User: The target is human Thy-1 membrane glycoprotein.

Target sequence: QKVTSLTACLVDQSLRLDCRHENTSSSPIQYEFSLTRETKKHVLFGTVGVPEHTYRSRTNFTSKYNMKVLYLSAFTSKDEGTYTCALHHSGHSPPISSQNVTVLRDKLVKC

Starting minibinder sequence: SKEKEKLIKSLLNELEKMEKQVKLWVKEFKEDVKEAKKEILAANLSGKEKKRKIRKVKKDKKKNLANFLKHAKKNYEEFKAYLERIKAQ

All structures and outcomes here are computed, and none is confirmed by experiment.

The first trial is Q21→H in binder helix 1. Q21 hydrogen-bonds to the backbone of target V48 and rests against V50. Gain, loss or no change?

Expert: A predicted gain. H21 keeps the hydrogen bond and now lies against target V48 instead of V50. The flat ring may fit this loop better than a flexible amide. This variant becomes the reference, the design to beat and build on.

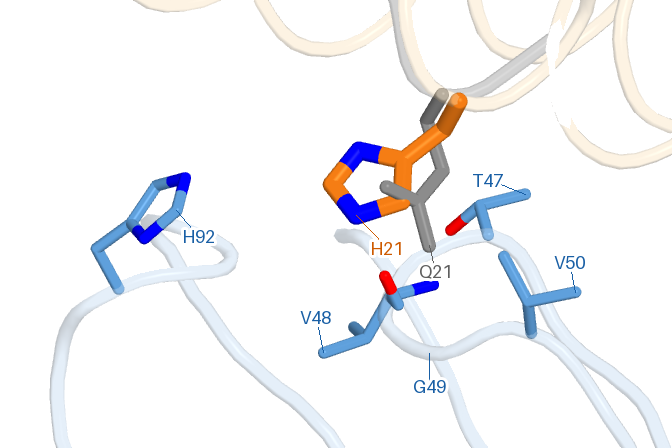
Q21→H beside target T47 to V50 and H92, with the old side chain gray, the new one orange and target residues blue. Each close-up shows one of several predicted models, with close polar atoms joined by dashes; a bond that most other predictions lack is treated as absent in the text.

User: In binder helix 2, F79 sits against target P28, I29 and Q30. Is F79→W affinity-enhancing, affinity-reducing or neutral?

Expert: Strongly affinity-reducing, by prediction. W79 still touches target P28 and Q30 and reaches H89, but leaves I29. New hydrogen bonds form elsewhere, while binder M18 loses target Q30 and binder N75 loses its bond to target T47. The larger ring probably disturbs a close fit.

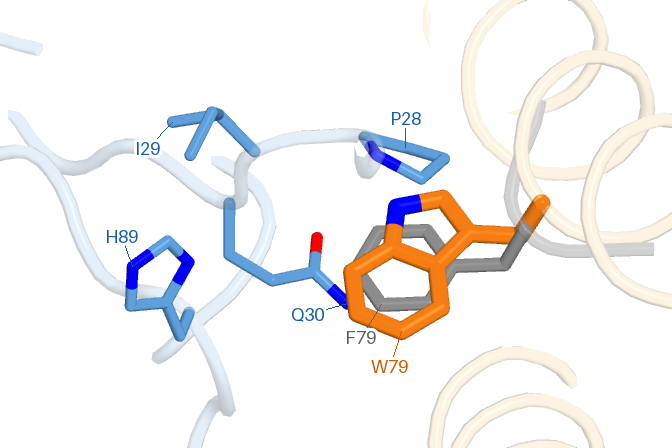
F79→W with target P28, I29, Q30 and H89.

User: Binder Y82 leans on target S27 and P28. Would Y82→H help or hurt the interaction?

Expert: Neither, really, as modelled. H82 keeps target P28 and gives up S27, suggesting that a smaller ring suffices here. The reference keeps Y82.

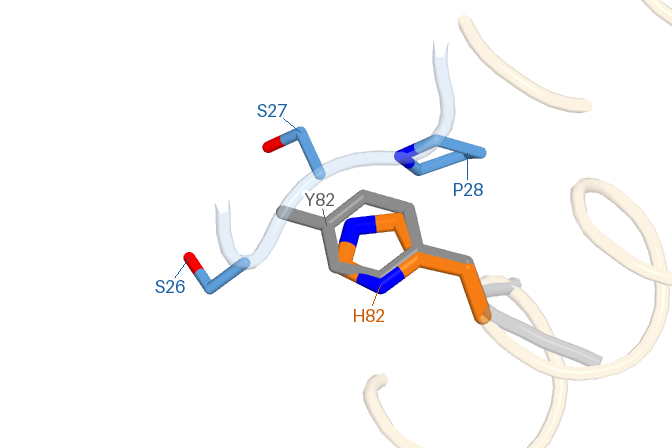
Y82→H near target S26, S27 and P28.

User: H71, in binder helix 2, touches target F61 and hydrogen-bonds to its backbone. Would H71→N bind less well than the reference?

Expert: Yes, it is predicted to bind less well. N71 still touches target F61, but the hydrogen bond goes. Binder H21, N64 and N75 also lose hydrogen bonds, although E14 and K17 gain them. Asparagine may be too short to reach the backbone as histidine does.

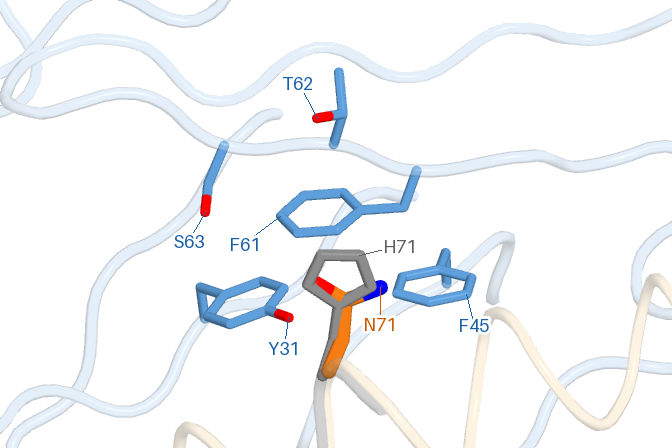
H71→N among target Y31, F45, F61, T62 and S63.

User: E28, in binder helix 1, lies against target R56 and forms a salt bridge with it. E28→L: keep or toss?

Expert: Keep; predicted binding improves slightly. L28 cannot form the salt bridge but stays against target R56, and contacts elsewhere are both gained and lost. Leucine may suit the hydrocarbon part of arginine, and an exposed charge pair often adds little because water competes for it. The reference now carries H21 and L28.

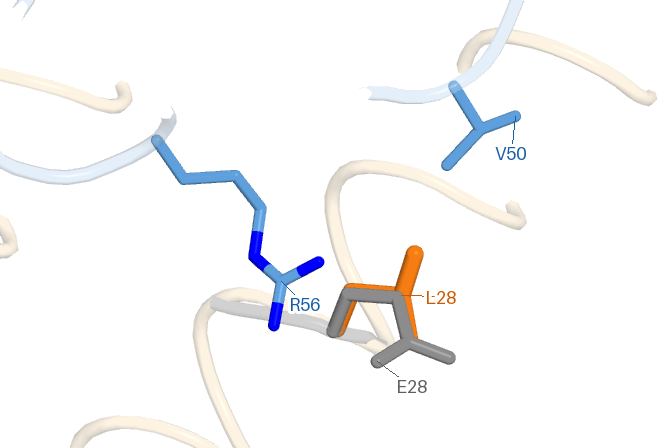
E28→L with target V50 and R56.

User: I'm thinking about E78→Q in binder helix 2, where E78 only grazes target P28. Worth it?

Expert: Not for binding; no change is expected. Q78 is just as marginal to target P28, so the charge here probably matters little. E78 stays.

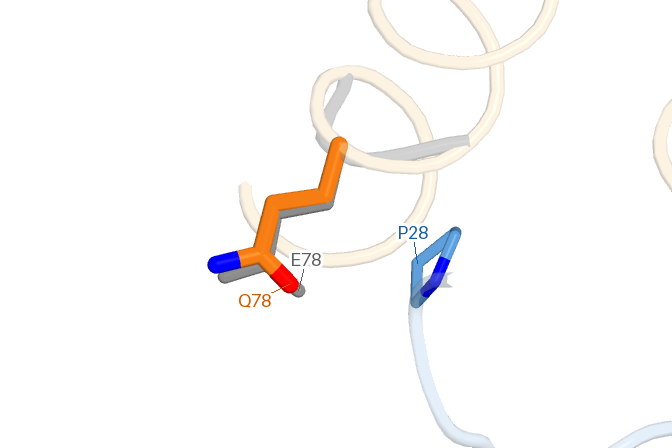
E78→Q near target P28.

User: Back to binder F79 and its contacts with target P28, I29 and Q30. Gain, loss or no change from F79→E?

Expert: A large predicted loss. E79 retains only target P28, and binder M18 and L24 come away from target Q30 and V50, respectively. A carboxylate is costly to shield from water and likely a poor replacement for the ring. Together with the tryptophan result, this suggests that the site needs both nonpolar character and a particular size.

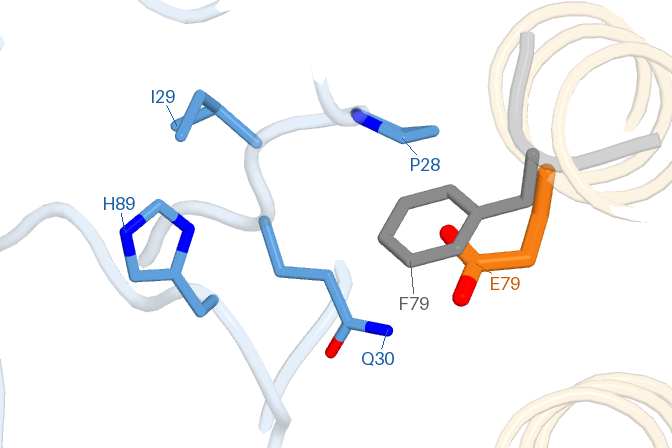
F79→E with target P28, I29, Q30 and H89.

User: In the current reference, binder H71 bonds to the backbone of target F61 and touches F61 and T62. How would you classify H71→S?

Expert: As sharply affinity-reducing in the prediction. S71 hydrogen-bonds to target Y31 but loses F61 and T62. Binder F29 also leaves target R56, and binder N64 loses its bond to the backbone of target S57. Serine may fare worse than asparagine because it gives up the contact surface on target F61 as well as the backbone bond.

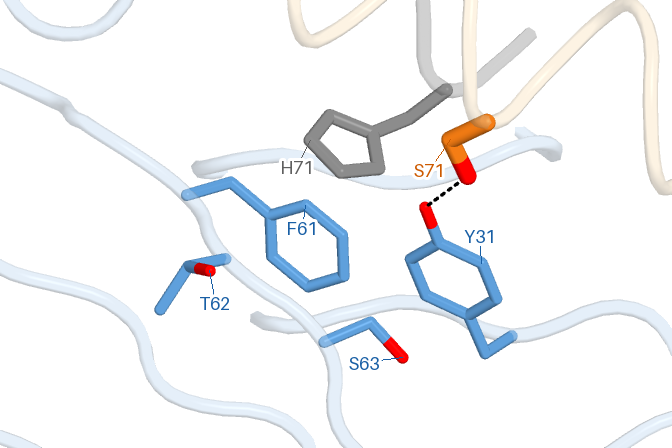
H71→S among target Y31, F61, T62 and S63.

User: With L28 in place, binder Y82 still rests on target S27 and P28. Would Y82→H help or hurt now?

Expert: Again neither, according to the prediction. H82 holds only target P28, while binder N64 adds a hydrogen bond to the backbone of target R56. The contact with target S27 looks dispensable in both settings, but the substitution is not carried forward.

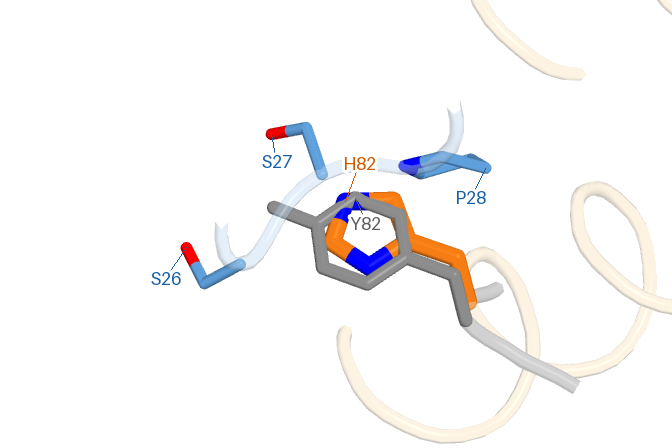
Y82→H in the L28 background, near target S26, S27 and P28.

User: Binder H21 now touches target T47 and bonds to the backbone of G49. Would H21→Y bind less well than the reference?

Expert: No, it is expected to bind about as well. Y21 hydrogen-bonds to the backbone of target G46, V48 and G49 and lies along T47 to V50. Meanwhile, binder M18 loses target Q30 and binder F79 loses target I29. Those losses may cancel the richer local contacts, so a substitution is best judged across the whole interface. H21 stays.

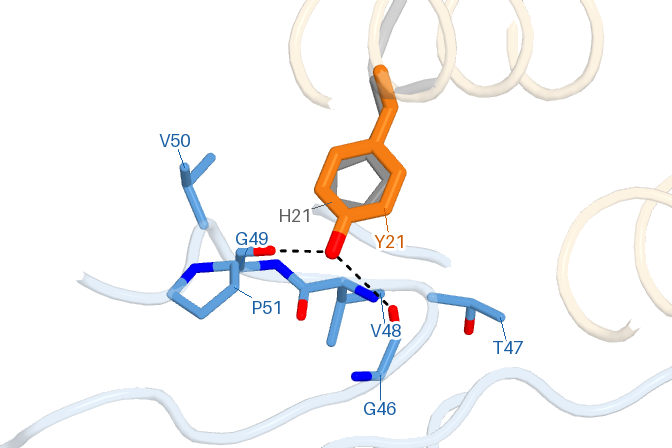
H21→Y along target G46 to P51.

User: M18, in binder helix 1, sits against target Q30. M18→Q: keep or toss, binding-wise?

Expert: Toss; computed binding worsens. Q18 hardly reaches target Q30. Binder E14 picks up Q30 but loses its hydrogen bond to target S90, and binder N75 loses its bond to the backbone of target I29. Methionine's nonpolar chain probably fills this space better than an amide of similar length.

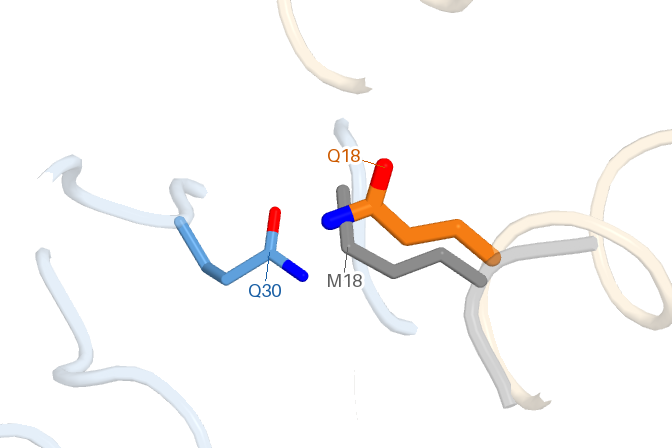
M18→Q beside target Q30.

User: I'm thinking about W25→T in binder helix 1. W25 contacts target F45 and P51 and hydrogen-bonds to the backbone of G49. Worth it?

Expert: Probably, yes. A gain in binding is predicted. T25 only brushes target V50 and P51, and although binder H21 gains contact with V50, the contacts do not explain the result. One possibility is that removing a bulky ring lets the helix settle more comfortably. T25 joins H21 and L28 in the reference.

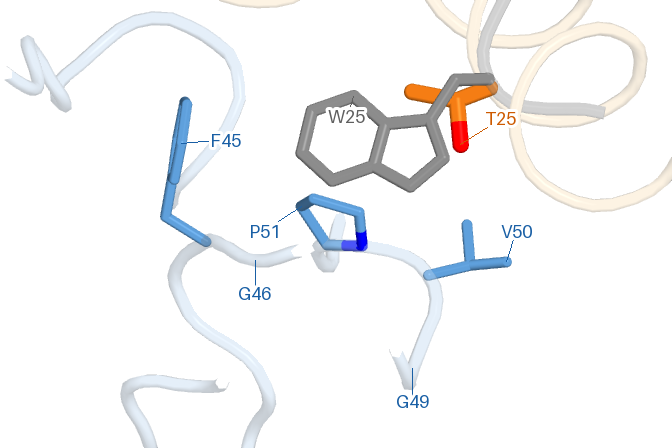
W25→T with target F45, G46, G49, V50 and P51.

User: K63, in binder helix 2, makes no lasting contact with the target. Gain, loss or no change from K63→R?

Expert: No change is predicted. R63 does not engage the target either, as seems reasonable for a swap that preserves charge outside the contact surface. K63 stays.

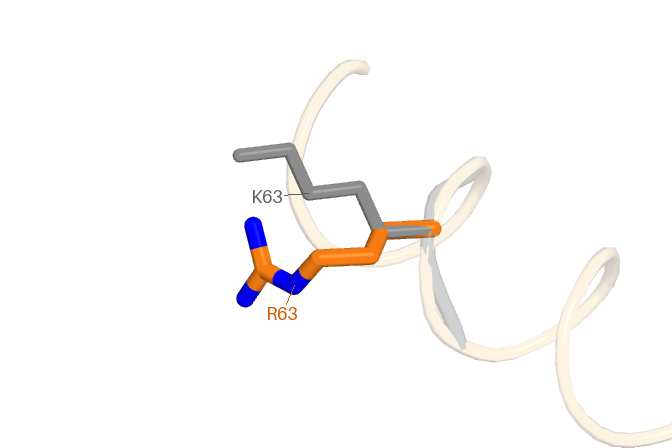
K63→R, with no target residue near enough to draw.

User: L24, in binder helix 1, touches target V50. Is L24→W affinity-enhancing, affinity-reducing or neutral?

Expert: Neutral, as modelled. W24 has no consistent target contact, while binder D32 gains contact with target H53 and binder N67 bonds to target N60. Either the leucine contact contributes little or these shifts make up for it. The reference keeps L24.

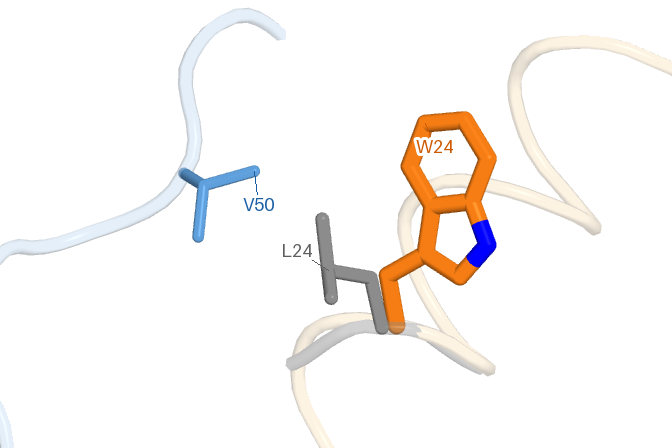
L24→W near target V50.

User: K17, in binder helix 1, lies against target G91 and H92. Would K17→L help or hurt?

Expert: Neither is expected. L17 touches the same target residues, which suggests that lysine's hydrocarbon stretch matters more here than its charge. K17 stays.

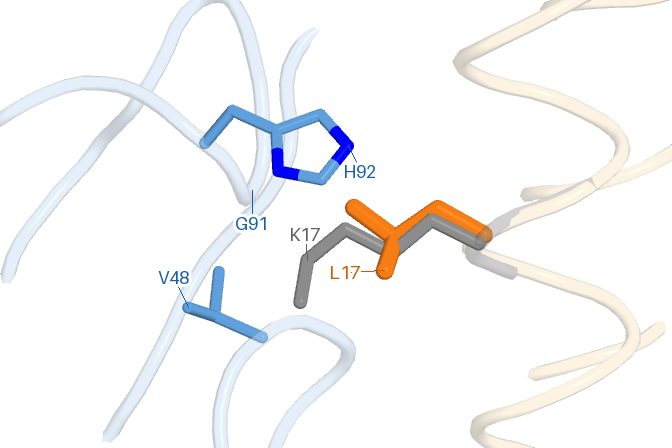
K17→L with target V48, G91 and H92.

User: Which design ranks best overall, and what does this target want from a binder?

Expert: The best carries Q21→H, E28→L and W25→T. It is predicted to bind far better than the start, with a confidently modelled interface.

Final sequence: SKEKEKLIKSLLNELEKMEKHVKLTVKLFKEDVKEAKKEILAANLSGKEKKRKIRKVKKDKKKNLANFLKHAKKNYEEFKAYLERIKAQ

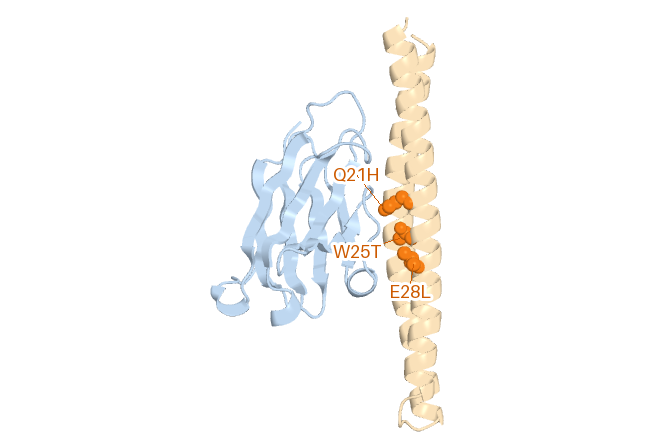
The final complex, with the target pale blue, the binder pale orange and the side chains from Q21→H, E28→L and W25→T as orange spheres.

On binder helix 2, the predictions most clearly favor phenylalanine at 79, against target P28, I29 and Q30, and histidine at 71, reaching the backbone of target F61. On helix 1, they favor methionine at 18 against target Q30 and a polar ring at 21, histidine or tyrosine, along the target's T47 to V50 loop. They also prefer threonine to tryptophan at 25 and, slightly, leucine to glutamate at 28, beside target R56.

Other modelled contacts are untested by substitution. Binder E14 hydrogen-bonds to target Q30, S90 and G91, and binder D32 pairs with target H53 and R56. Binder N64, N67 and N75 bond to the target backbone, while binder F29 and F68 rest on target R56 and F45, respectively.

Binder positions 17, 24, 63, 78 and 82 tolerate the substitutions tried, without benefit. The predictions argue against extra bulk or a negative charge at 79, shorter polar side chains at 71, and glutamine at 18.